Engineer: The target is a phospholipid/glycerol acyltransferase domain-containing protein from Bacteroidia, and the binder is a nanobody.
Target sequence: MKIISRFILTNILGWKIAGDFPDIPKSVIIFAPHTSYYDGLYGKLYMMTLGIHYKFLSKKEYFKFPLNLLFKAYGSIPVDKNYNYIRHIVELFNGHSQLHIIISPEGQLKKTERWKKGFYYMATGAGVPIIVGYIDYKRKEIGIKGVITNISDYQTTIDTVNDLYQGVKGKYPEKFSLDKRYKHTPKDSLTIYHIAN
Starting binder sequence: EVQLVESGGGLVQPGGSLRLSCTASGMTVSTNVAGWYRQAPGNQRELAATIFPAGFEIYADSVKGRFTISRDKNTVYLQMNSLKPEDTAVYYCHLLVEIDPDYDEDYWGQGTQVTVSS

A model of the two together, with the target as the first chain:
């Protein structure tokens, strides 16, 4: 499956895989920009190239019959309002020796300047690093931008993620926006991370 | 109009206890994500504790076992036991409100000083 998925992604669909996936057994993986349903296809293919245990998060509204069968086959678990799903995700992490949870922090396909913070609470609650994944349609690249291993500082974490996404182009760039609520954190106070580009 | 008013800060000796309270006006606490952040001089604001609507609690490793977050309808509490000098900081009440499925808003209190000194 890894070899076939890699061949489809790189040789048939023409994507370049950027960066090495870090040797980390459990993480929250964020993927942005997420401006189209095509992002889900390419993200799934990328994850299949890695041969690791992963689950995507999708809105609970999508888990109604018969659509729930599709999302379950895709490898999604439902999330609801008010961050109530965080307990379930932390318990999942604690019950596995290897697990990666993939979420888009934008929360929607439309342009938004205010990102959802579920990735931060999942990572801090489970004590796992954040892997910053990206898809860039201009460069035709998919892969890893960096890893955030010290996530105790919420503001620095959000600002670091936004810095890593500067200049990345989604399928519909006009629908993507960085979170504008938080200013860039000075470099001398940044969370330690590894950039895999 | 949402206002968060913190109280309960002060000066305490090492090993002592304080109980912080944060009362929300214009917003229900128990149905939203509520928490306490702290900022020591020269440092970034960091998470101390968070409580979710279903009652799940997250604590920073530095305070786990010593701090307990709780809430009722309009107030979030932080019971701080076995206080250490490194707990000295301004403590900020935080409320994260989901406006719609794709948008949330942060609300912050003005902060209350906690000083742990012999």
């Amino acid at each position: 499956m890894k070899i076939i998925s890699r061949f489809i992604l790189t040789n048939i669909l023409g994507w370049k895989i950027a960066g090495d996936f870090p040797d980390i057994p459990k993480s929250v993986i964020i993927f942005a920009p997420h401006t189209s349903y095509y992002d889900g296809l390419y993200g799934k293919l990328y994850m299949m190239t890695l041969g690791i245990h992963y689950k995507f998060l999708s809105k609970k509204e999508y888990f109604k019959f018969p659509l729930n069968l599709l999302f379950k086959a895709y490898g999604s678990i439902p999330v609801d309002k008010n961050y109530n799903y965080i307990r379930h995700i932390v318990e999942l992490f604690n019950g596995h020796s290897q697990l990666h949870i993939i979420i888009s922090p934008e929360g929607q396909l439309k342009k938004t300047e205010r990102w959802k913070k579920g990735f931060y609470y999942m990572a801090t609650g489970a004590g796992v690093p954040i892997i910053v994944g990206y898809i860039d349609y201009k460069r035709k690249e998919i892969g890893i931008k960096g890893v955030i291993t010290n996530i105790s500082d919420y503001q620095t974490t959000i600002d670091t993620v936004n810095d890593l996404y500067q200049g990345v182009k989604g399928k519909y760039p006009e629908k993507f926006s960085l979170d504008k609520r938080y200013k860039h954190t000075p470099k001398d106070s940044l969370t330690i991370y590894h950039i895999a580009n | 109009e949402v206002q968060l008013v913190e109280s309960g800060g002060g000066l305490v000796q090492p090993g002592g206890s304080l109980r912080l309270s944060c009362t929300a006006s214009g917003m229900t606490v128990s149905t939203n994500v509520a928490g306490w952040y702290r900022q020591a001089p020269g440092n970034q604001r960091e998470l101390a504790a968070t409580i979710f609507p279903a009652g799940f609690e997250i604590y920073a490793d530095s305070v786990k076992g010593r701090f307990t977050i709780s809430r009722d309808k309009n107030t979030v509490y932080l019971q701080m036991n076995s206080l250490k000098p490194e707990d000295t900081a301004v403590y900020y009440c935080h409320l994260l409100v989901e406006i719609d499925p794709d948008y949330d808003e942060d609300y912050w209190g003005q902060g209350t000083q906690v000083t742990v000194s012999s």
What does the site look like, and how far can we trust what follows?

Analyst: Every structure and every binding effect here is computed, and none is measured. Numbering simply runs along each chain as shown. The target surface mixes a greasy, aromatic patch (Tyr83, Ile86, Val90, Tyr121) with many positive side chains (Lys59, Arg87, Arg114, Lys116, Lys117, Arg181). In the starting model, the binder's Phe52 and Phe56, in CDR2, cover the greasy patch with help from Val33 in CDR1. Its CDR3 brings acids, Glu98, Asp102, Asp104, Glu105 and Asp106, to the lysines and arginines, while Leu96 lies against Tyr83, Lys117 and Tyr121.

Engineer: The first round is D102S, in CDR3. What does swapping that acid for a small polar residue do?

Analyst: It is predicted to be neutral, so the starting design remains the best design so far. Asp102 forms a salt bridge with the target's Lys59 and touches Gln108. Ser102 keeps the Gln108 contact and hydrogen-bonds to Lys59 and to the backbone of Gly107. The new hydrogen bonds probably make up for the lost charge pairing.

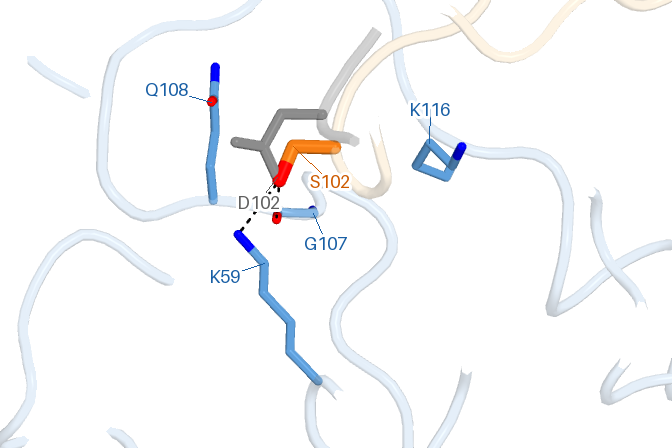
Close-up of D102S, with the old side chain in gray, the new one in orange and the target's Lys59, Gly107, Gln108 and Lys116 in blue. Here and below, any dashes link polar atoms that lie close in one sampled model; some don't hold up in repeat predictions, and the text doesn't count them.

Engineer: Next comes F56Q/Y103E, one change in CDR2 and one in CDR3.

Analyst: The pair is computed to be strongly unfavorable, and it is not kept. Phe56 rests on the target's Ile86, Arg87 and Val90; Tyr103 touches and hydrogen-bonds to Arg114. With both replaced, the model finds no binding arrangement it can rely on. Polar Gln56 is likely a poor match for Ile86 and Val90, but the two changes can't be separated.

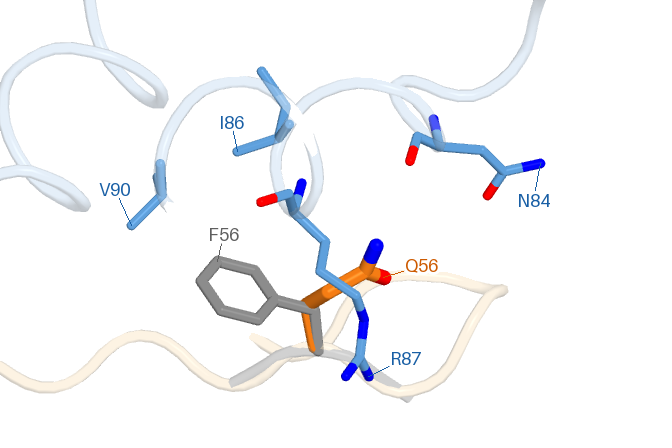
Close-up of F56Q, laid onto the earlier design's pose, with the target's Asn84, Ile86, Arg87 and Val90.

Engineer: Then E98P, a single change in CDR3.

Analyst: Predicted affinity falls sharply, and the change is dropped. The Glu98 side chain makes a salt bridge with the target's Lys116, hydrogen-bonds to the backbone of Asn82 and touches Lys81. Proline has no charge to offer Lys116, which may be part of the cost. No trustworthy pose emerges for the variant.

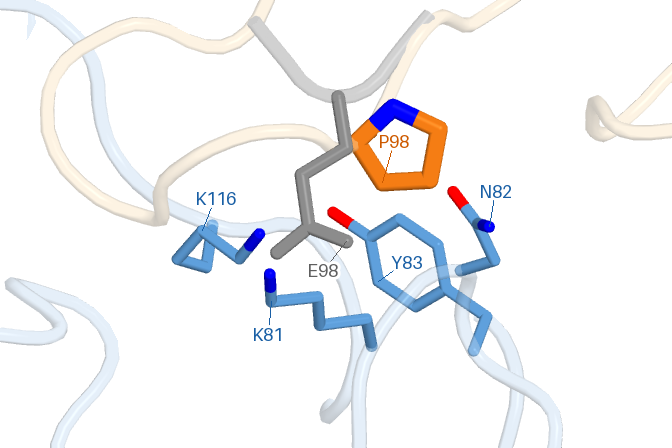
Close-up of E98P, laid onto the earlier design's pose, with the target's Lys81, Asn82, Tyr83 and Lys116.

Engineer: What about L96D/D102Y? It adds an acid at one CDR3 position and removes one at another.

Analyst: This pair is predicted to be beneficial, by a clear margin, and both changes are carried forward. Leu96 only lies against the target's Tyr83, Lys117 and Tyr121, whereas Asp96 forms a salt bridge with Lys117 and hydrogen-bonds to Tyr121. Tyr102 gives up the salt bridge to Lys59 and has only slight contact with Gln108 and Arg114. Elsewhere, Tyr37 gains a hydrogen bond to Tyr120, while Glu98 loses its links to Asn82 and Lys116. An acid facing Lys117 is a plausible source of the gain, though the pair was not split.

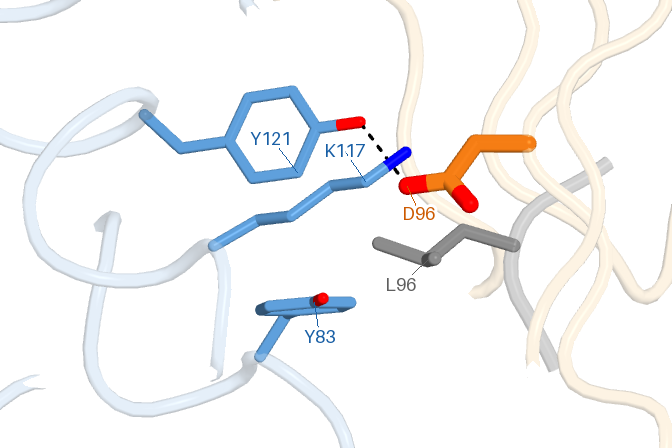
Close-up of L96D, with the target's Tyr83, Lys117 and Tyr121.

Engineer: Working from that design, F52E/D106E puts a longer acid at 106 and an acid in place of an aromatic in CDR2.

Analyst: It is predicted to weaken binding severely, so neither change stays. Phe52 sits against the target's Tyr83, Ile86 and Tyr121, and Asp106 pairs with Lys117. The variant gives no dependable pose. A charged Glu52 probably suits that greasy surface badly, but the share owed to D106E is unknown.

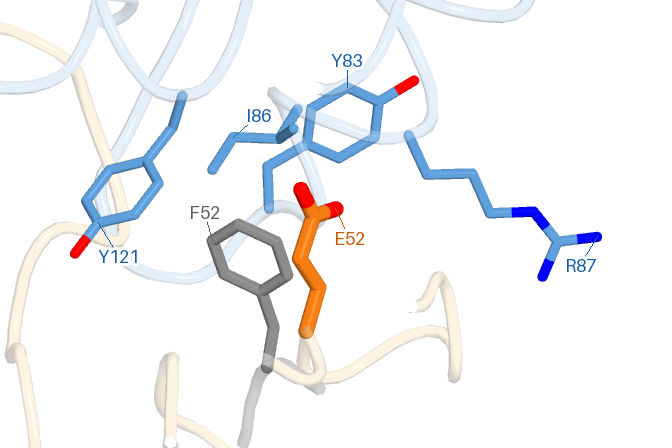
Close-up of F52E, with the target's Tyr83, Ile86, Arg87 and Tyr121.

Engineer: Now G55D, again in CDR2, with Arg87 of the target not far away.

Analyst: The predictions call it neutral, and the best design so far is unchanged. Gly55 only grazes Arg87, and Asp55 makes no lasting contact with the target at all. An opposite charge in the neighborhood evidently isn't enough if the side chain doesn't engage.

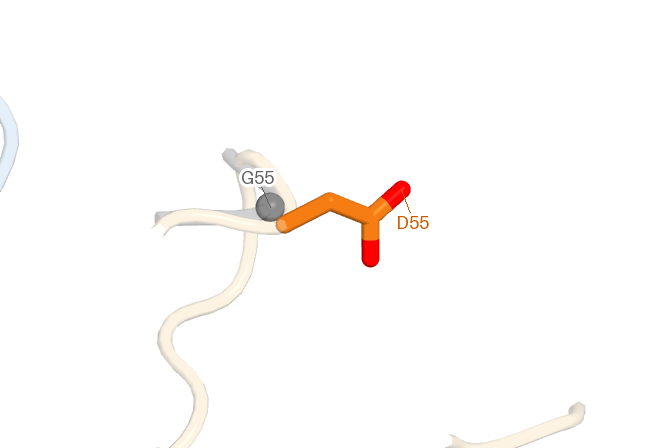
Close-up of G55D, where no target residue is close enough to be drawn.

Engineer: F56E/D96E follows. Position 96 keeps its charge and gains length, while Phe56 becomes an acid.

Analyst: Predicted affinity drops steeply, and the round is discarded. Phe56 covers the target's Ile86, Arg87 and Val90; Asp96 pairs with Lys117 and hydrogen-bonds to Tyr121. No reliable pose is left to compare. Glu56 could in principle attract Arg87, but it gives Ile86 and Val90 a charge instead of a greasy ring, a likely problem. The effect of D96E can't be read from this pair.

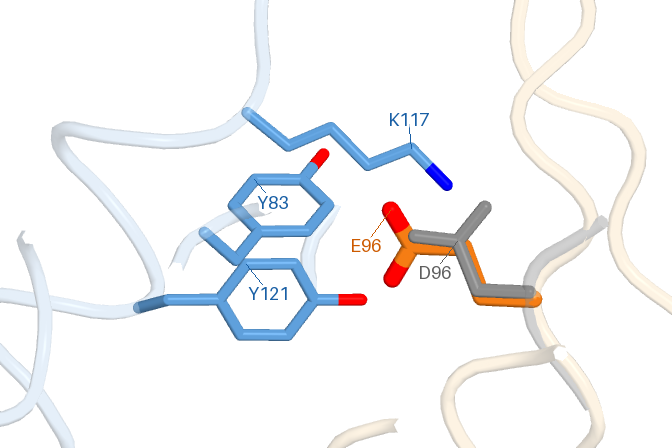
Close-up of D96E, laid onto the earlier design's pose, with the target's Tyr83, Lys117 and Tyr121.

Engineer: F56L stands alone, and leucine is still greasy. Does that suffice?

Analyst: No, it is computed to be highly unfavorable, and Phe56 stays. Leu56 still touches the target's Ile86 and Arg87 but no longer reaches Val90, and the whole pose shifts. Arg45 also trades its backbone hydrogen bond to Ser152 for contact with Asp153. Because this is a single change, the loss belongs to position 56: greasiness alone doesn't seem to replace the larger aromatic ring.

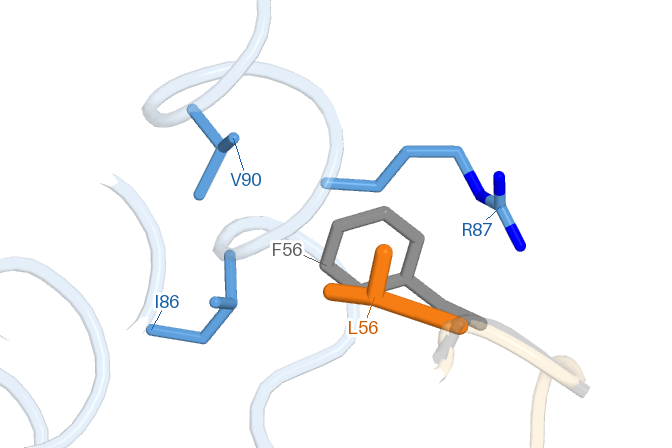
Close-up of F56L, with the target's Ile86, Arg87 and Val90.

Engineer: The next pair is F52L/Y103G.

Analyst: It is predicted to be strongly deleterious, and the best design so far stands. Phe52 contacts the target's Tyr83, Ile86 and Tyr121, and Tyr103 lies against Arg114. Leucine is smaller and not aromatic, and glycine has no side chain to offer Arg114. Either loss could matter, but without a credible pose the blame can't be divided.

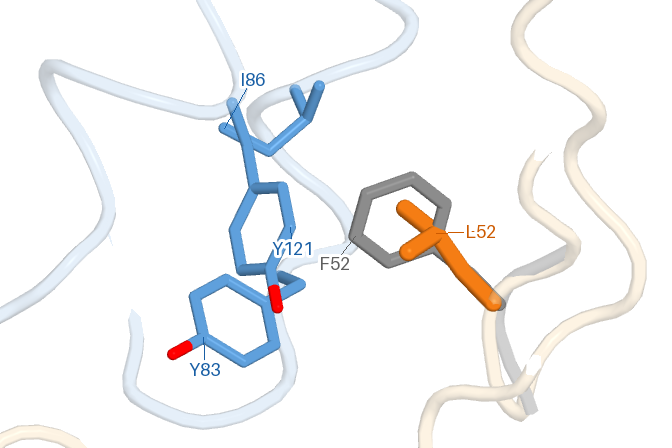
Close-up of F52L, laid onto the earlier design's pose, with the target's Tyr83, Ile86 and Tyr121.

Engineer: G55L/F56T moves the bulk one position along CDR2.

Analyst: The model expects a large loss of affinity, so both residues revert. Gly55 has only slight contact with the target's Arg87, while Phe56 covers Ile86, Arg87 and Val90. Thr56 is smaller and more polar, which probably leaves that patch poorly covered. The model doesn't settle on a pose, so whether Leu55 adds to the damage is open.

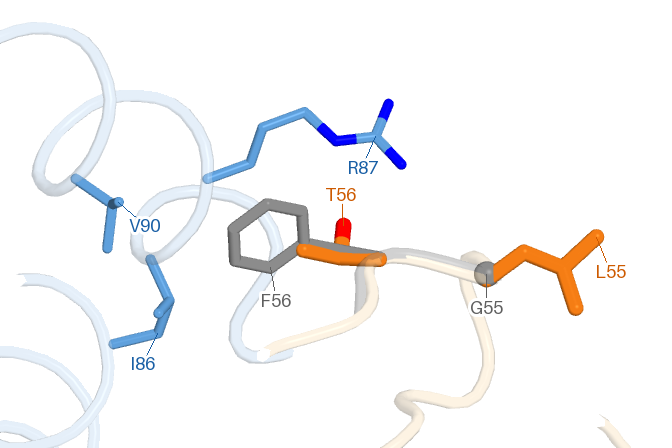
Close-up of F56T and G55L, laid onto the earlier design's pose, with the target's Ile86, Arg87 and Val90.

Engineer: F56M/Y103F offers a long, flexible greasy side chain at 56 and keeps an aromatic ring at 103.

Analyst: Binding is predicted to weaken greatly, and the pair is rejected. Met56 keeps the target's Ile86 and Arg87 but loses Val90, and the pose moves. Phe103 still contacts Arg114 and gains a hydrogen bond to it through its own backbone. With position 103 still engaged, the missing ring at 56 is the likelier weakness, though the pair doesn't prove it.

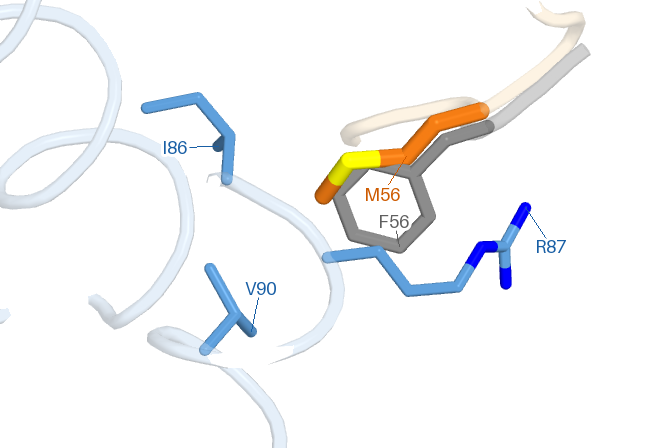
Close-up of F56M, with the target's Ile86, Arg87 and Val90.

Engineer: V33I, in CDR1, adds just one carbon.

Analyst: Even so, it is predicted to be deleterious, a plain loss rather than a collapse, and Val33 remains. Val33 touches both Tyr83 and Tyr121 of the target; Ile33 keeps only Tyr121. The extra bulk may fit less well here.

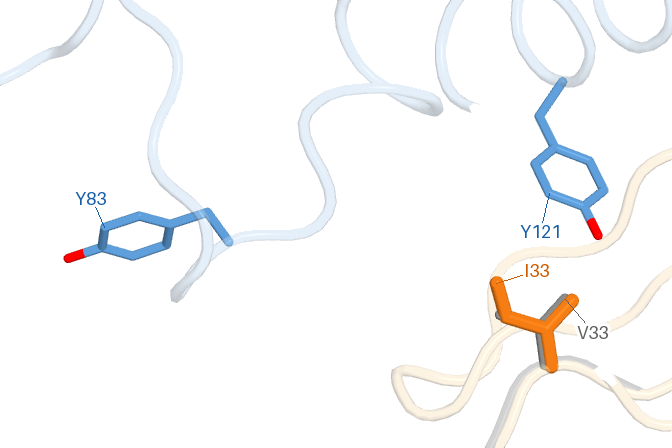
Close-up of V33I, with the target's Tyr83 and Tyr121.

Engineer: F52Y/H94Y keeps an aromatic ring at 52 and introduces one at 94.

Analyst: The pair is computed to be very unfavorable, and it is not adopted. Phe52 rests on the target's Tyr83, Ile86 and Tyr121, while His94 has only a marginal contact with Tyr121. Tyr52 adds a polar hydroxyl, and Tyr94 adds size. With no firm pose, the contacts don't show which change does the harm.

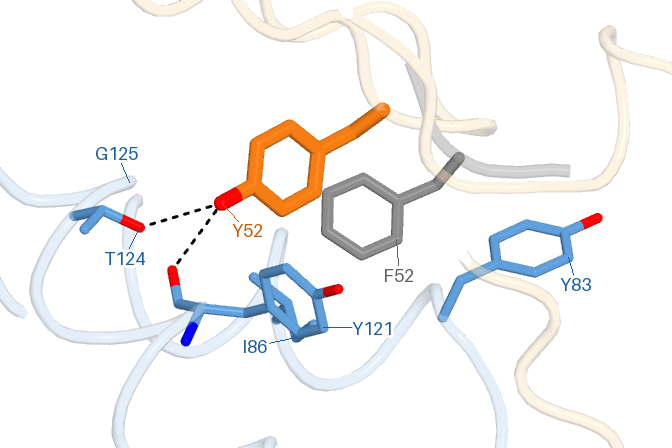
Close-up of F52Y, with the target's Tyr83, Ile86, Tyr121, Thr124 and Gly125.

Engineer: A54D places an acid in CDR2, next to the position where G55D was tried.

Analyst: Here predicted affinity rises clearly, and A54D joins L96D/D102Y in the best design so far. Ala54 only brushes the target's Asn84 and Arg87. Asp54 forms a salt bridge with Arg87, plus a hydrogen bond to it from the binder's backbone. Opposite charges that actually meet are the likely reason. Tyr102 also now lies against Gln108.

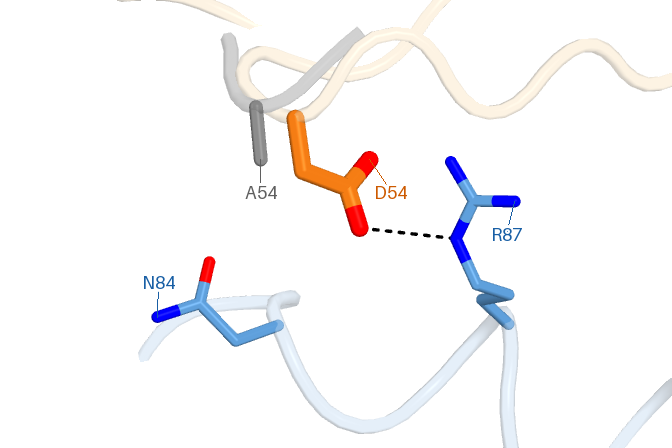
Close-up of A54D, with the target's Asn84 and Arg87.

Engineer: P101N/E105L changes two CDR3 positions and removes an acid.

Analyst: The prediction is neutral, with no reason to replace the best design so far. Pro101 makes a backbone hydrogen bond to the target's Lys116; Asn101 keeps it and adds contact with Lys81. Leu105 loses the salt bridge that Glu105 makes with Arg114. Asp104 gains contact with Tyr83 and a backbone hydrogen bond to Arg181. These gains may offset the lost charge pair.

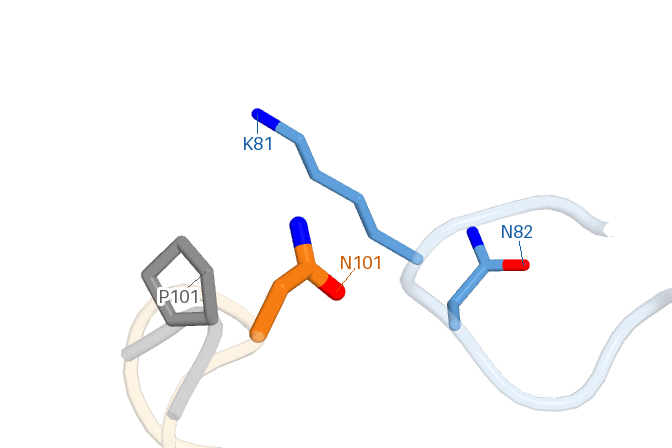
Close-up of P101N, with the target's Lys81 and Asn82.

Engineer: G55S/D96E tests the longer acid at 96 again, this time with a mild partner.

Analyst: It is predicted to weaken binding, plainly but not drastically, and neither change is kept. Ser55, like Gly55, only skims the target's Arg87. Glu96 retains the Lys117 salt bridge and the Tyr121 hydrogen bond, and adds contacts with Tyr83. Yet Val33 loses Tyr121, and Tyr37 loses its hydrogen bond to Tyr120. The local contacts don't explain the decline, and the two changes aren't separated.

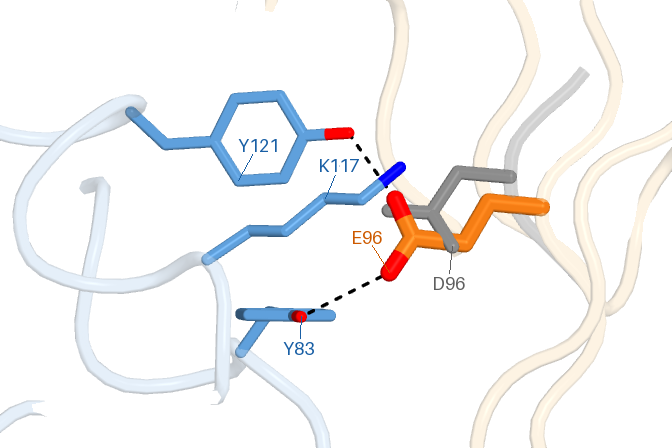
Close-up of D96E, with the target's Tyr83, Lys117 and Tyr121.

Engineer: Which design comes out on top overall?

Analyst: The starting nanobody with L96D/D102Y and A54D, which is predicted to bind far more strongly than the start.
Final binder sequence: EVQLVESGGGLVQPGGSLRLSCTASGMTVSTNVAGWYRQAPGNQRELAATIFPDGFEIYADSVKGRFTISRDKNTVYLQMNSLKPEDTAVYYCHLDVEIDPYYDEDYWGQGTQVTVSS

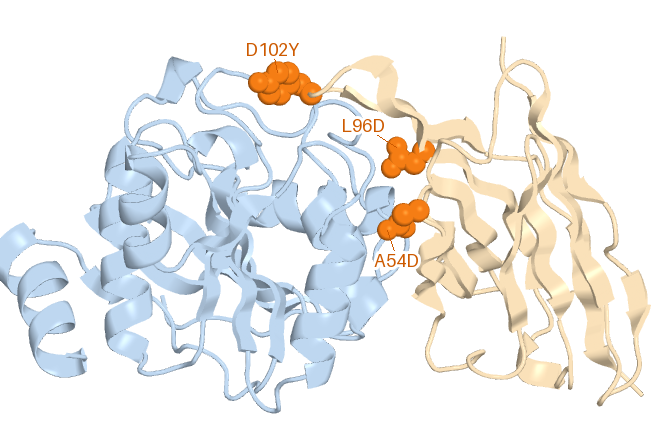
The whole final complex, with the target in pale blue, the binder in pale orange and the side chains that differ from the start as orange spheres.

Engineer: So what does this target want from a binder?

Analyst: The predictions favor a large aromatic at 56 over the target's Ile86, Arg87 and Val90. Leucine alone fails there, and every pair that replaces Phe56 does badly. Phe52 looks similarly valuable over Tyr83, Ile86 and Tyr121, but it is only ever changed alongside another residue. Val33 is preferred to the bulkier isoleucine.

Around that core, the predictions favor acids that truly meet a positive partner: Asp54 with Arg87, and Asp96 with Lys117, the latter credited only as part of a pair. Nearby charge isn't enough, as Asp55 shows. Nor is every acid essential: Asp102 can become serine, and Glu105 can be lost alongside P101N, at no predicted cost. Proline at 98 is best avoided. Tyr103 and Asp106 are sensible to keep for their contacts with Arg114 and Lys117, though no round tests either alone.